Designing a minibinder for a Chryseobacterium DUF6705 protein

The target is a DUF6705 family protein from an unclassified Chryseobacterium, and the sequence used may be just one domain of it. Its site combines a strand surface with short helices and surrounding loops.

Target sequence: MKKVLLIMIIALSNLYHAQTQIASIEFVAKCVVDKSYCLEDYNYVKDVNHLLDKYTGTWKGTLNGKNYEFSFVKKEKFESEYSNIKWDMLIGRVRITNQSGVVEYDDFNKSDNDANWGTNFQGDLKTYLMTFSGNKVGCNDTGYLYLSEPSPSNKMKIDFYQIADIVSKDCSNFQTTIPVNKIIYLTKQ

Starting binder, 63 residues: MVEVKRVKIEPREDYFVVVYEDEFGNIAKYYVKAKEAVLELGDKILRLVRYEDGSFTFELEEA

Predicted starting complex, target first:
Amino acid sequence: MKKVLLIMIIALSNLYHAQTQIASIEFVAKCVVDKSYCLEDYNYVKDVNHLLDKYTGTWKGTLNGKNYEFSFVKKEKFESEYSNIKWDMLIGRVRITNQSGVVEYDDFNKSDNDANWGTNFQGDLKTYLMTFSGNKVGCNDTGYLYLSEPSPSNKMKIDFYQIADIVSKDCSNFQTTIPVNKIIYLTKQ
Amino acid sequence: MVEVKRVKIEPREDYFVVVYEDEFGNIAKYYVKAKEAVLELGDKILRLVRYEDGSFTFELEEA
């Protein structure tokens, strides 16, 4: 009797938790800035107003003699194994080619799970943040890409910030996969 | 300061996968290829050390 009732209560609770509660990307971005208005219990952050669409596609630029090709693909209801919240987000990939035409970095063949994940907008809804980890070994090659709002002429600025430093005496000559604090000017293809 | 809800560390042969979820549900996933790392993850500091024998330690503390 009690075990059957407990199983039924657990089953009803699971059904209730399966119900979709949607927050817009705008709501979450503004909630980060002002927590007094945050409502909880959403399980899907949706791009209701298509804010991500202008960032999508293939974008090319150069910096210090290297060619950068970025691919941003919008994924709806992206599910990770790490969270119960689904997101509309960008998945990013980059190919970097040096002056001699040699490909130095290329993550285009990575699955969505292994590629670079979008996270959120800054509060102004114009700068979009994505994680990025390069292939350089020994020092910190991990951080955030900042995607500035594309212009009407299909131009975008992107730059890279490392997350937290590793205190090491020999990192002064370390070169990250994407240069830190250097703007890459991109044109949509 | 953003509150971190969960941190998961998946050690690999020569790198760590570090994943965190913040209080808003944002997920950040990183590959850390350093032998030692101090990562500022919202309101947390994650310290990672990999030793010569392949073992590792980590410590999570308030920022």

The binder's third strand lies across the site, with its fourth strand alongside the target's Ile163 and Ala164. All structures here are computed, and so is every verdict on whether binding rises or falls. Each candidate is built on the best design so far, the working design.

With lysine 33 to leucine and glutamate 40 to leucine in place, predicted binding is stronger than for the starting binder. Leu33 still rests on the target's Asn135 and Val137, though a backbone hydrogen bond to Gly138 goes. Leu40 adds one to the target's Ala164, and the binder's Tyr31 gains a hydrogen bond to Asp114. Both leucines plausibly suit their nonpolar neighbors better than charges do, but their contributions cannot be separated. This becomes the working design.

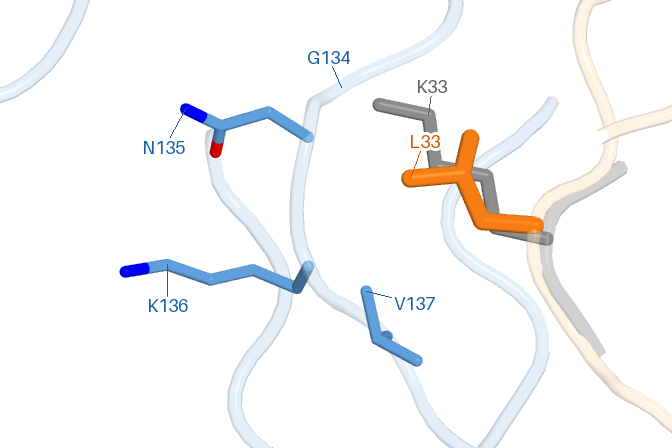
Lysine 33 to leucine near the target's Asn135 and Val137, with the old side chain gray, the new one orange and target residues blue. Dashes in these pictures mark polar contacts in a single prediction; the text goes by what most predictions agree on, which may be fewer bonds.

In the variant with leucine 39 to isoleucine and leucine 40 to proline, modelled recognition is poorer than in the working design. Ile39 settles against the target's Ile163, but position 40 loses its backbone bond to Ala164. Proline has no amide hydrogen to donate, which probably disrupts this strand pairing.

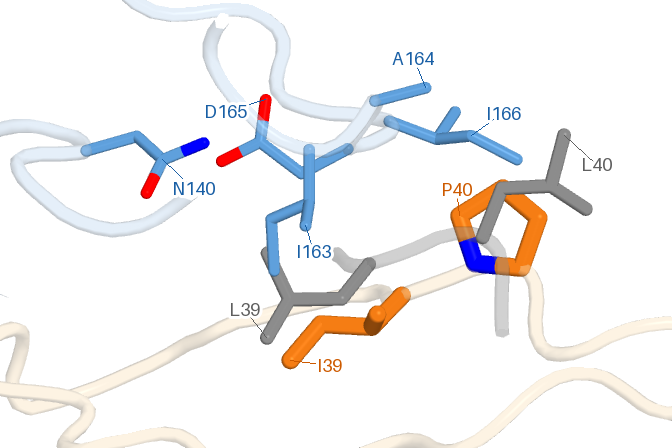
Leucine 40 to proline and leucine 39 to isoleucine beside the target's Ile163, Ala164 and Asp165.

Think of phenylalanine 24 to tyrosine, asparagine 26 to isoleucine and tyrosine 30 to isoleucine as a large predicted downgrade. No reliable complex emerges, so there are no new contacts to read. In the working design, Tyr30 covers the target's Thr131, Thr142 and Ile163 and hydrogen bonds to Tyr144, which isoleucine's side chain cannot do.

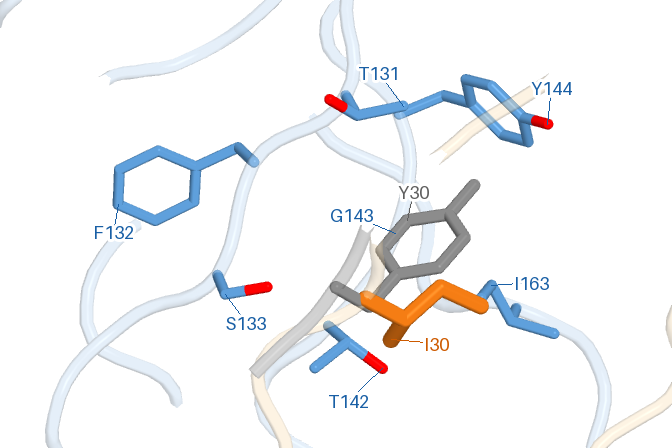
Tyrosine 30 to isoleucine, laid onto the earlier design's pose, near the target's Thr131, Thr142, Tyr144 and Ile163.

With phenylalanine 24 to tyrosine and alanine 28 to serine, the binder's computed hold loosens sharply. Ser28 gains a hydrogen bond to the target's Tyr144, but Tyr24, in the loop before the third strand, keeps the target's Cys31 and Val32 while losing Cys38. The binder's Glu23 also loses its salt bridge to Lys35, and its Tyr31 loses a bond to Asp114. These losses seem to outweigh the gain.

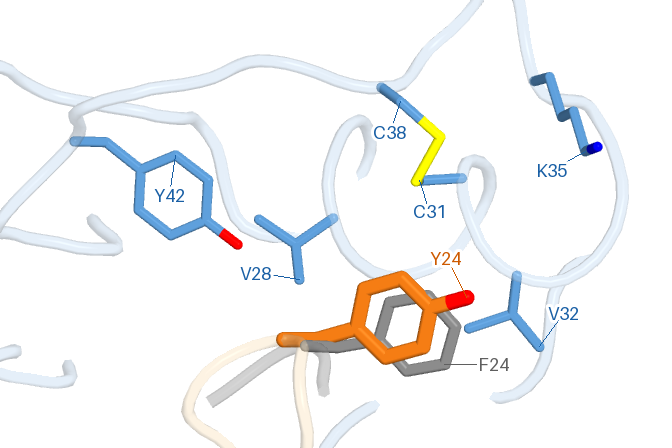
Phenylalanine 24 to tyrosine among the target's Cys31, Val32, Lys35 and Cys38.

In silico, affinity declines with glutamate 10 to asparagine and valine 38 to isoleucine. Asn10 removes a like-charge pairing with the target's Glu81 and still hydrogen bonds to Tyr82, but no longer packs against it. Ile38 bonds to the backbone of the target's Asp165 instead of Ile166, and Leu40 loses its bond to Ala164, suggesting that the fourth strand has slipped.

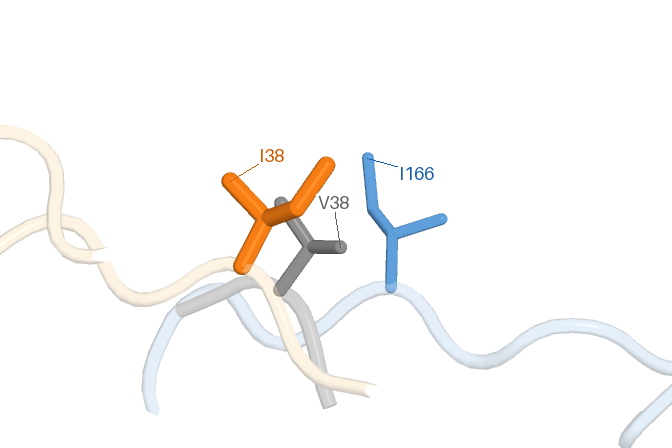
Valine 38 to isoleucine next to the target's Ile166.

Our model estimates that phenylalanine 24 to tyrosine with tyrosine 30 to isoleucine greatly diminishes binding. Again there is no dependable pose, so this pair unsettles the working design with or without isoleucine at 26.

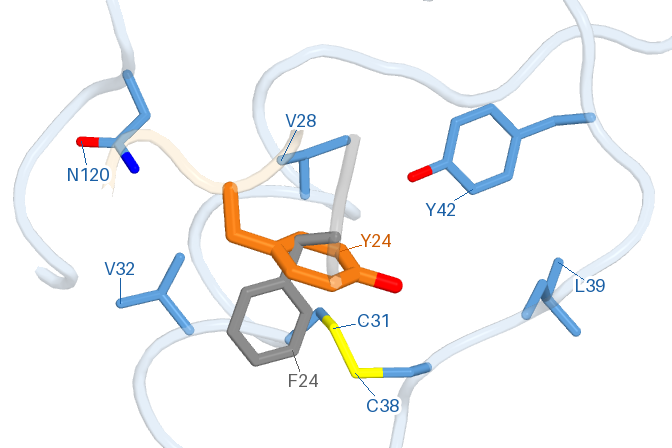
Phenylalanine 24 to tyrosine near the target's Val28, Cys31, Val32 and Cys38.

With valine 17 to isoleucine, glutamate 21 to lysine and alanine 34 to valine, predicted binding is far weaker, and the binder cannot be placed with confidence. Of the original residues, only Glu21 has a substantial contact, a hydrogen bond to the target's Ser83. Reversing its charge may be costly, but the two bulkier replacements could also contribute.

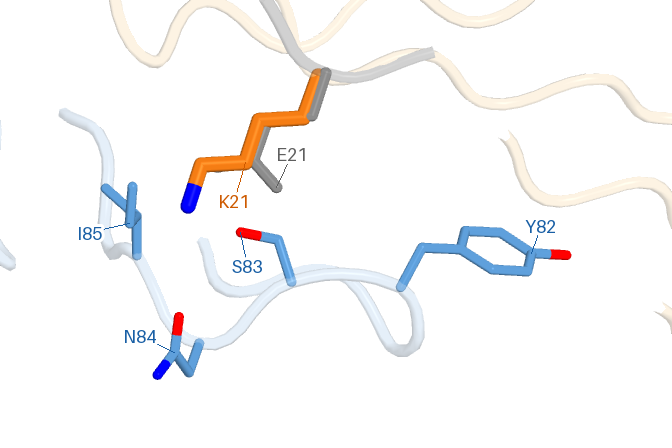
Glutamate 21 to lysine beside the target's Tyr82, Ser83 and Ile85.

In the candidate with asparagine 26 to glycine, tyrosine 31 to serine and leucine 40 to arginine, modelled recognition is poorer. Gly26 has no side chain to lay on the target's Trp87. Ser31 keeps a backbone bond to Ser133 and adds one to Thr142, but falls short of Asp114, and Arg40 loses the pairing with Ala164. Any of these losses could matter.

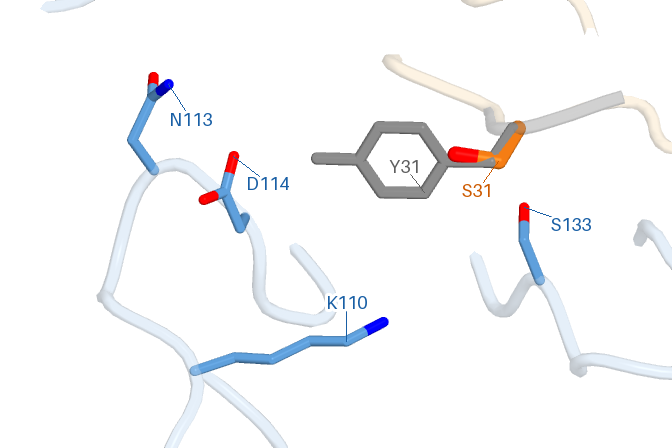
Tyrosine 31 to serine near the target's Asp114 and Ser133.

Phenylalanine 24 to tyrosine with glutamate 36 to arginine amounts to a predicted downgrade. Tyr24 once more loses the target's Cys38, while position 36 goes from grazing Ser168 to no steady contact. The poorer fit at 24 is the more visible explanation.

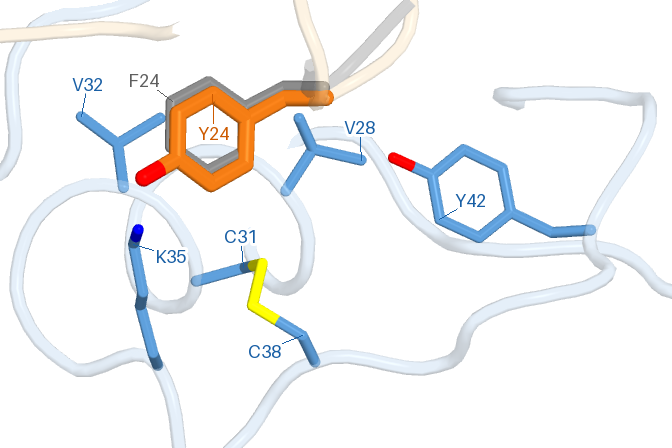
Phenylalanine 24 to tyrosine facing the target's Cys31, Val32, Cys38 and Tyr42.

With tyrosine 20 to phenylalanine and tyrosine 31 to serine, the computed hold loosens drastically, leaving no trustworthy pose. Phe20 lacks the hydroxyl that bonds to the target's Tyr144, and serine is probably too short for Asp114. Giving up both polar anchors may be too much.

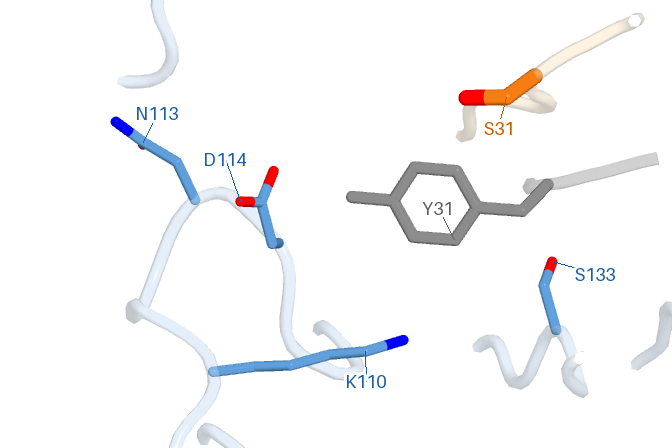
Tyrosine 31 to serine alongside the target's Asn113, Asp114 and Ser133.

For phenylalanine 24 to histidine with tyrosine 30 to phenylalanine, calculated affinity falls steeply, and the pose is uncertain. Histidine offers a more polar ring to the target's hydrophobic Cys31 and Val32, while Phe30 cannot hydrogen bond to Tyr144. Either could be responsible.

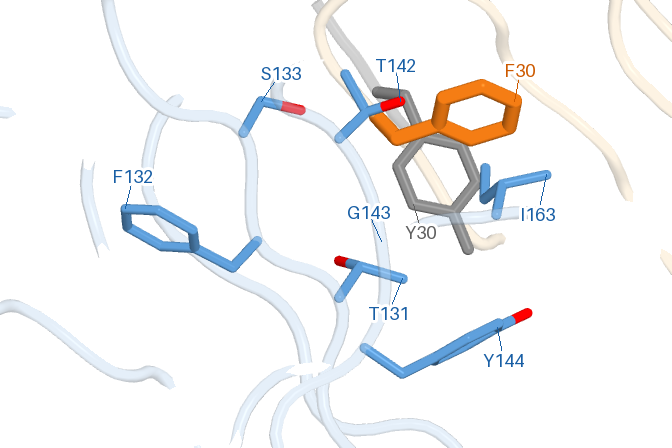
Tyrosine 30 to phenylalanine, laid onto the earlier design's pose, near the target's Thr131, Thr142 and Tyr144.

The model estimates that glycine 25 to lysine with valine 38 to isoleucine diminishes binding. Lys25 adds hydrogen bonds to the backbone of the target's Glu40 and Tyr42 and packs against Tyr42 and Ile85. Ile38 keeps valine's contacts, though the binder's Tyr31 loses a bond to Asp114. The contacts hardly explain the decline; perhaps the turn prefers glycine's flexible backbone.

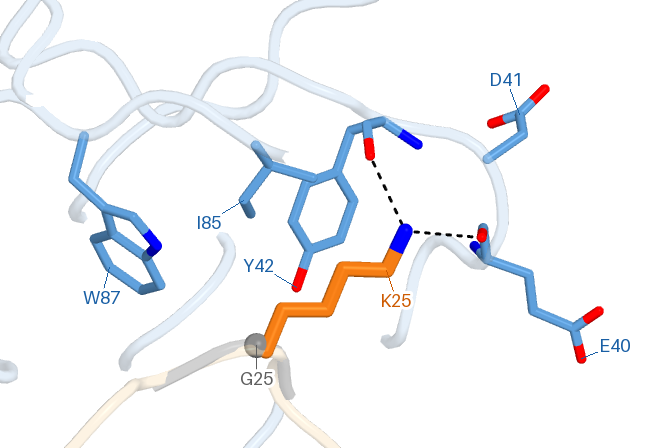
Glycine 25 to lysine near the target's Glu40, Tyr42, Ile85 and Trp87.

With phenylalanine 24 to isoleucine and leucine 39 to isoleucine, binding is predicted to be weaker. Ile24 trades the target's Cys38 for Val28, and Ile39 stays marginal. The binder's Gly25 loses its backbone bond to Trp87 and its Tyr31 lets go of Asp114, so the smaller side chain at 24 may reseat the third strand.

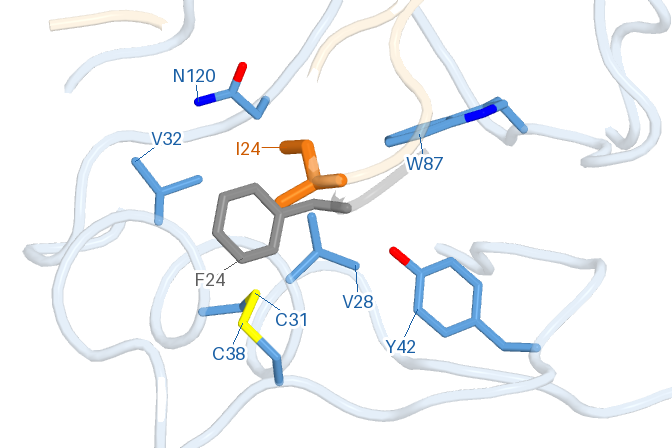
Phenylalanine 24 to isoleucine among the target's Val28, Cys31, Val32 and Cys38.

In the variant with glutamate 10 to asparagine and leucine 41 to valine, modelled recognition is much poorer, with no convincing complex. Glu10 lies against the target's Tyr82, whereas Leu41 only brushes Ile163. Both Asn10 candidates fall behind, but neither tests it alone.

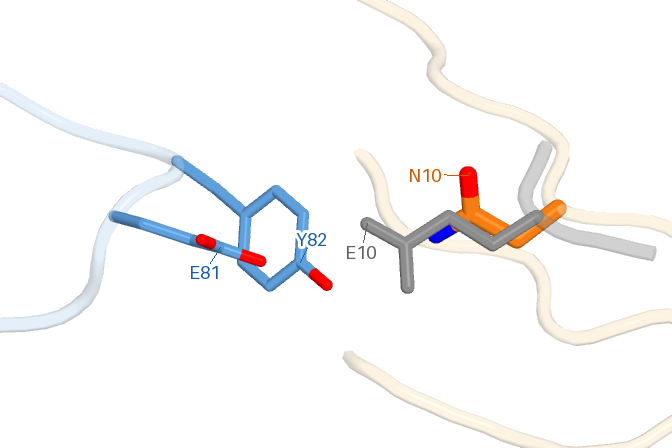
Glutamate 10 to asparagine beside the target's Glu81 and Tyr82.

Think of glutamate 23 to phenylalanine with leucine 40 to isoleucine as a severe downgrade in predicted binding. The pose is unresolved. Phenylalanine cannot form the salt bridge to the target's Lys35, and a branch close to the backbone at 40 might disturb the pairing with Ala164.

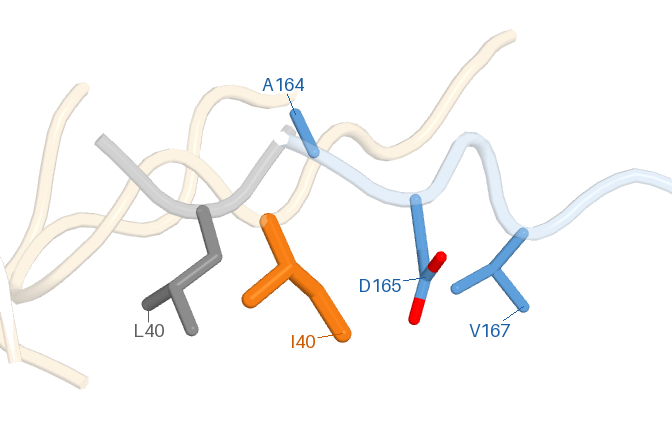
Leucine 40 to isoleucine near the target's Ala164, Asp165 and Val167.

With phenylalanine 24 to tyrosine, asparagine 26 to isoleucine and alanine 28 to serine, the computed hold tightens. Where Asn26 packs only on the target's Trp87, Ile26 also reaches Val28, Thr119 and Asn120. Tyr24 now contacts Lys35 as well as Cys31, Val32 and Cys38, and Ser28 bonds to Tyr144, although the binder's Tyr31 loses a bond to Asp114. Only Ile26 distinguishes this from the much poorer candidate with Tyr24 and Ser28, so it makes the difference in this setting, probably by filling a hydrophobic gap and steadying the loop. All three replacements pass into the working design.

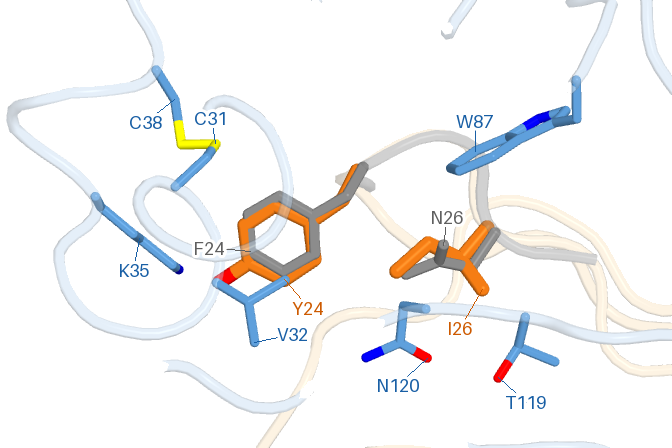
Phenylalanine 24 to tyrosine and asparagine 26 to isoleucine near the target's Cys31, Val32, Lys35, Trp87, Thr119 and Asn120.

In silico, affinity improves with lysine 8 to threonine and tyrosine 30 to isoleucine. Thr8 still packs on the target's Tyr82, and Ile30 keeps Thr131, Thr142 and Ile163. The fourth strand draws closer, with the binder's Val38 and Leu39 engaging Asp165 and Leu41 packing on Ile163. Ile30 appeared earlier in candidates that fared badly, but here Tyr30 has already lost its bond to Tyr144, and Ser28 supplies one. That may free position 30 to be smaller and purely hydrophobic, though Thr8 could share the credit. Both replacements are kept.

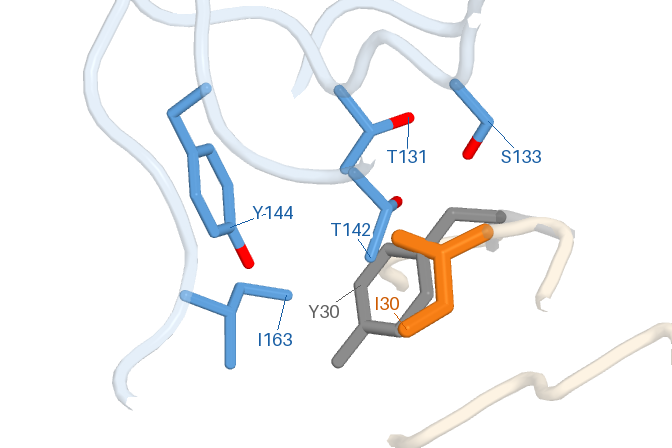
Tyrosine 30 to isoleucine against the target's Thr131, Thr142 and Ile163.

This candidate is the best overall, with a confidently modelled interface and far better predicted binding than the start. It carries Thr8, Tyr24, Ile26, Ser28, Ile30, Leu33 and Leu40.

Final sequence: MVEVKRVTIEPREDYFVVVYEDEYGIISKIYVLAKEAVLLLGDKILRLVRYEDGSFTFELEEA

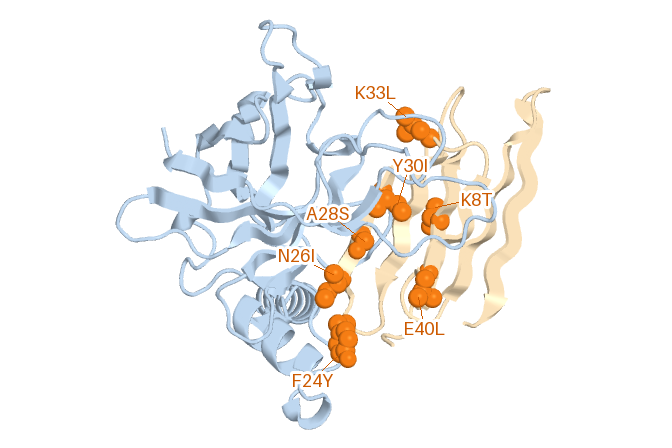
The final complex, with the target pale blue, the binder pale orange and the side chains that differ from the start as orange spheres.

The predictions favor an interface carried by the binder's third strand and the loop before it. They favor an aromatic ring at 24 against the target's Cys31, Val32 and Cys38, with tyrosine succeeding only alongside a hydrophobic isoleucine at 26 on Trp87. The target's Tyr144 is best served by two hydroxyls, from Tyr20 and either Tyr30 or Ser28; with the serine present, isoleucine suits 30. The best designs also keep Glu10 by the target's Tyr82, Glu23 opposite Lys35, glycine at 25, Tyr31 reaching Asp114 and leucine at 33 against Val137. On the fourth strand, Val38 and Leu40 pair with the target's backbone at Ile166 and Ala164. The calculations argue against proline or arginine at 40, shortening Tyr31, and removing a hydrogen bond partner of Tyr144 without supplying another. Since these replacements were tried in combination, each preference depends on its neighbors.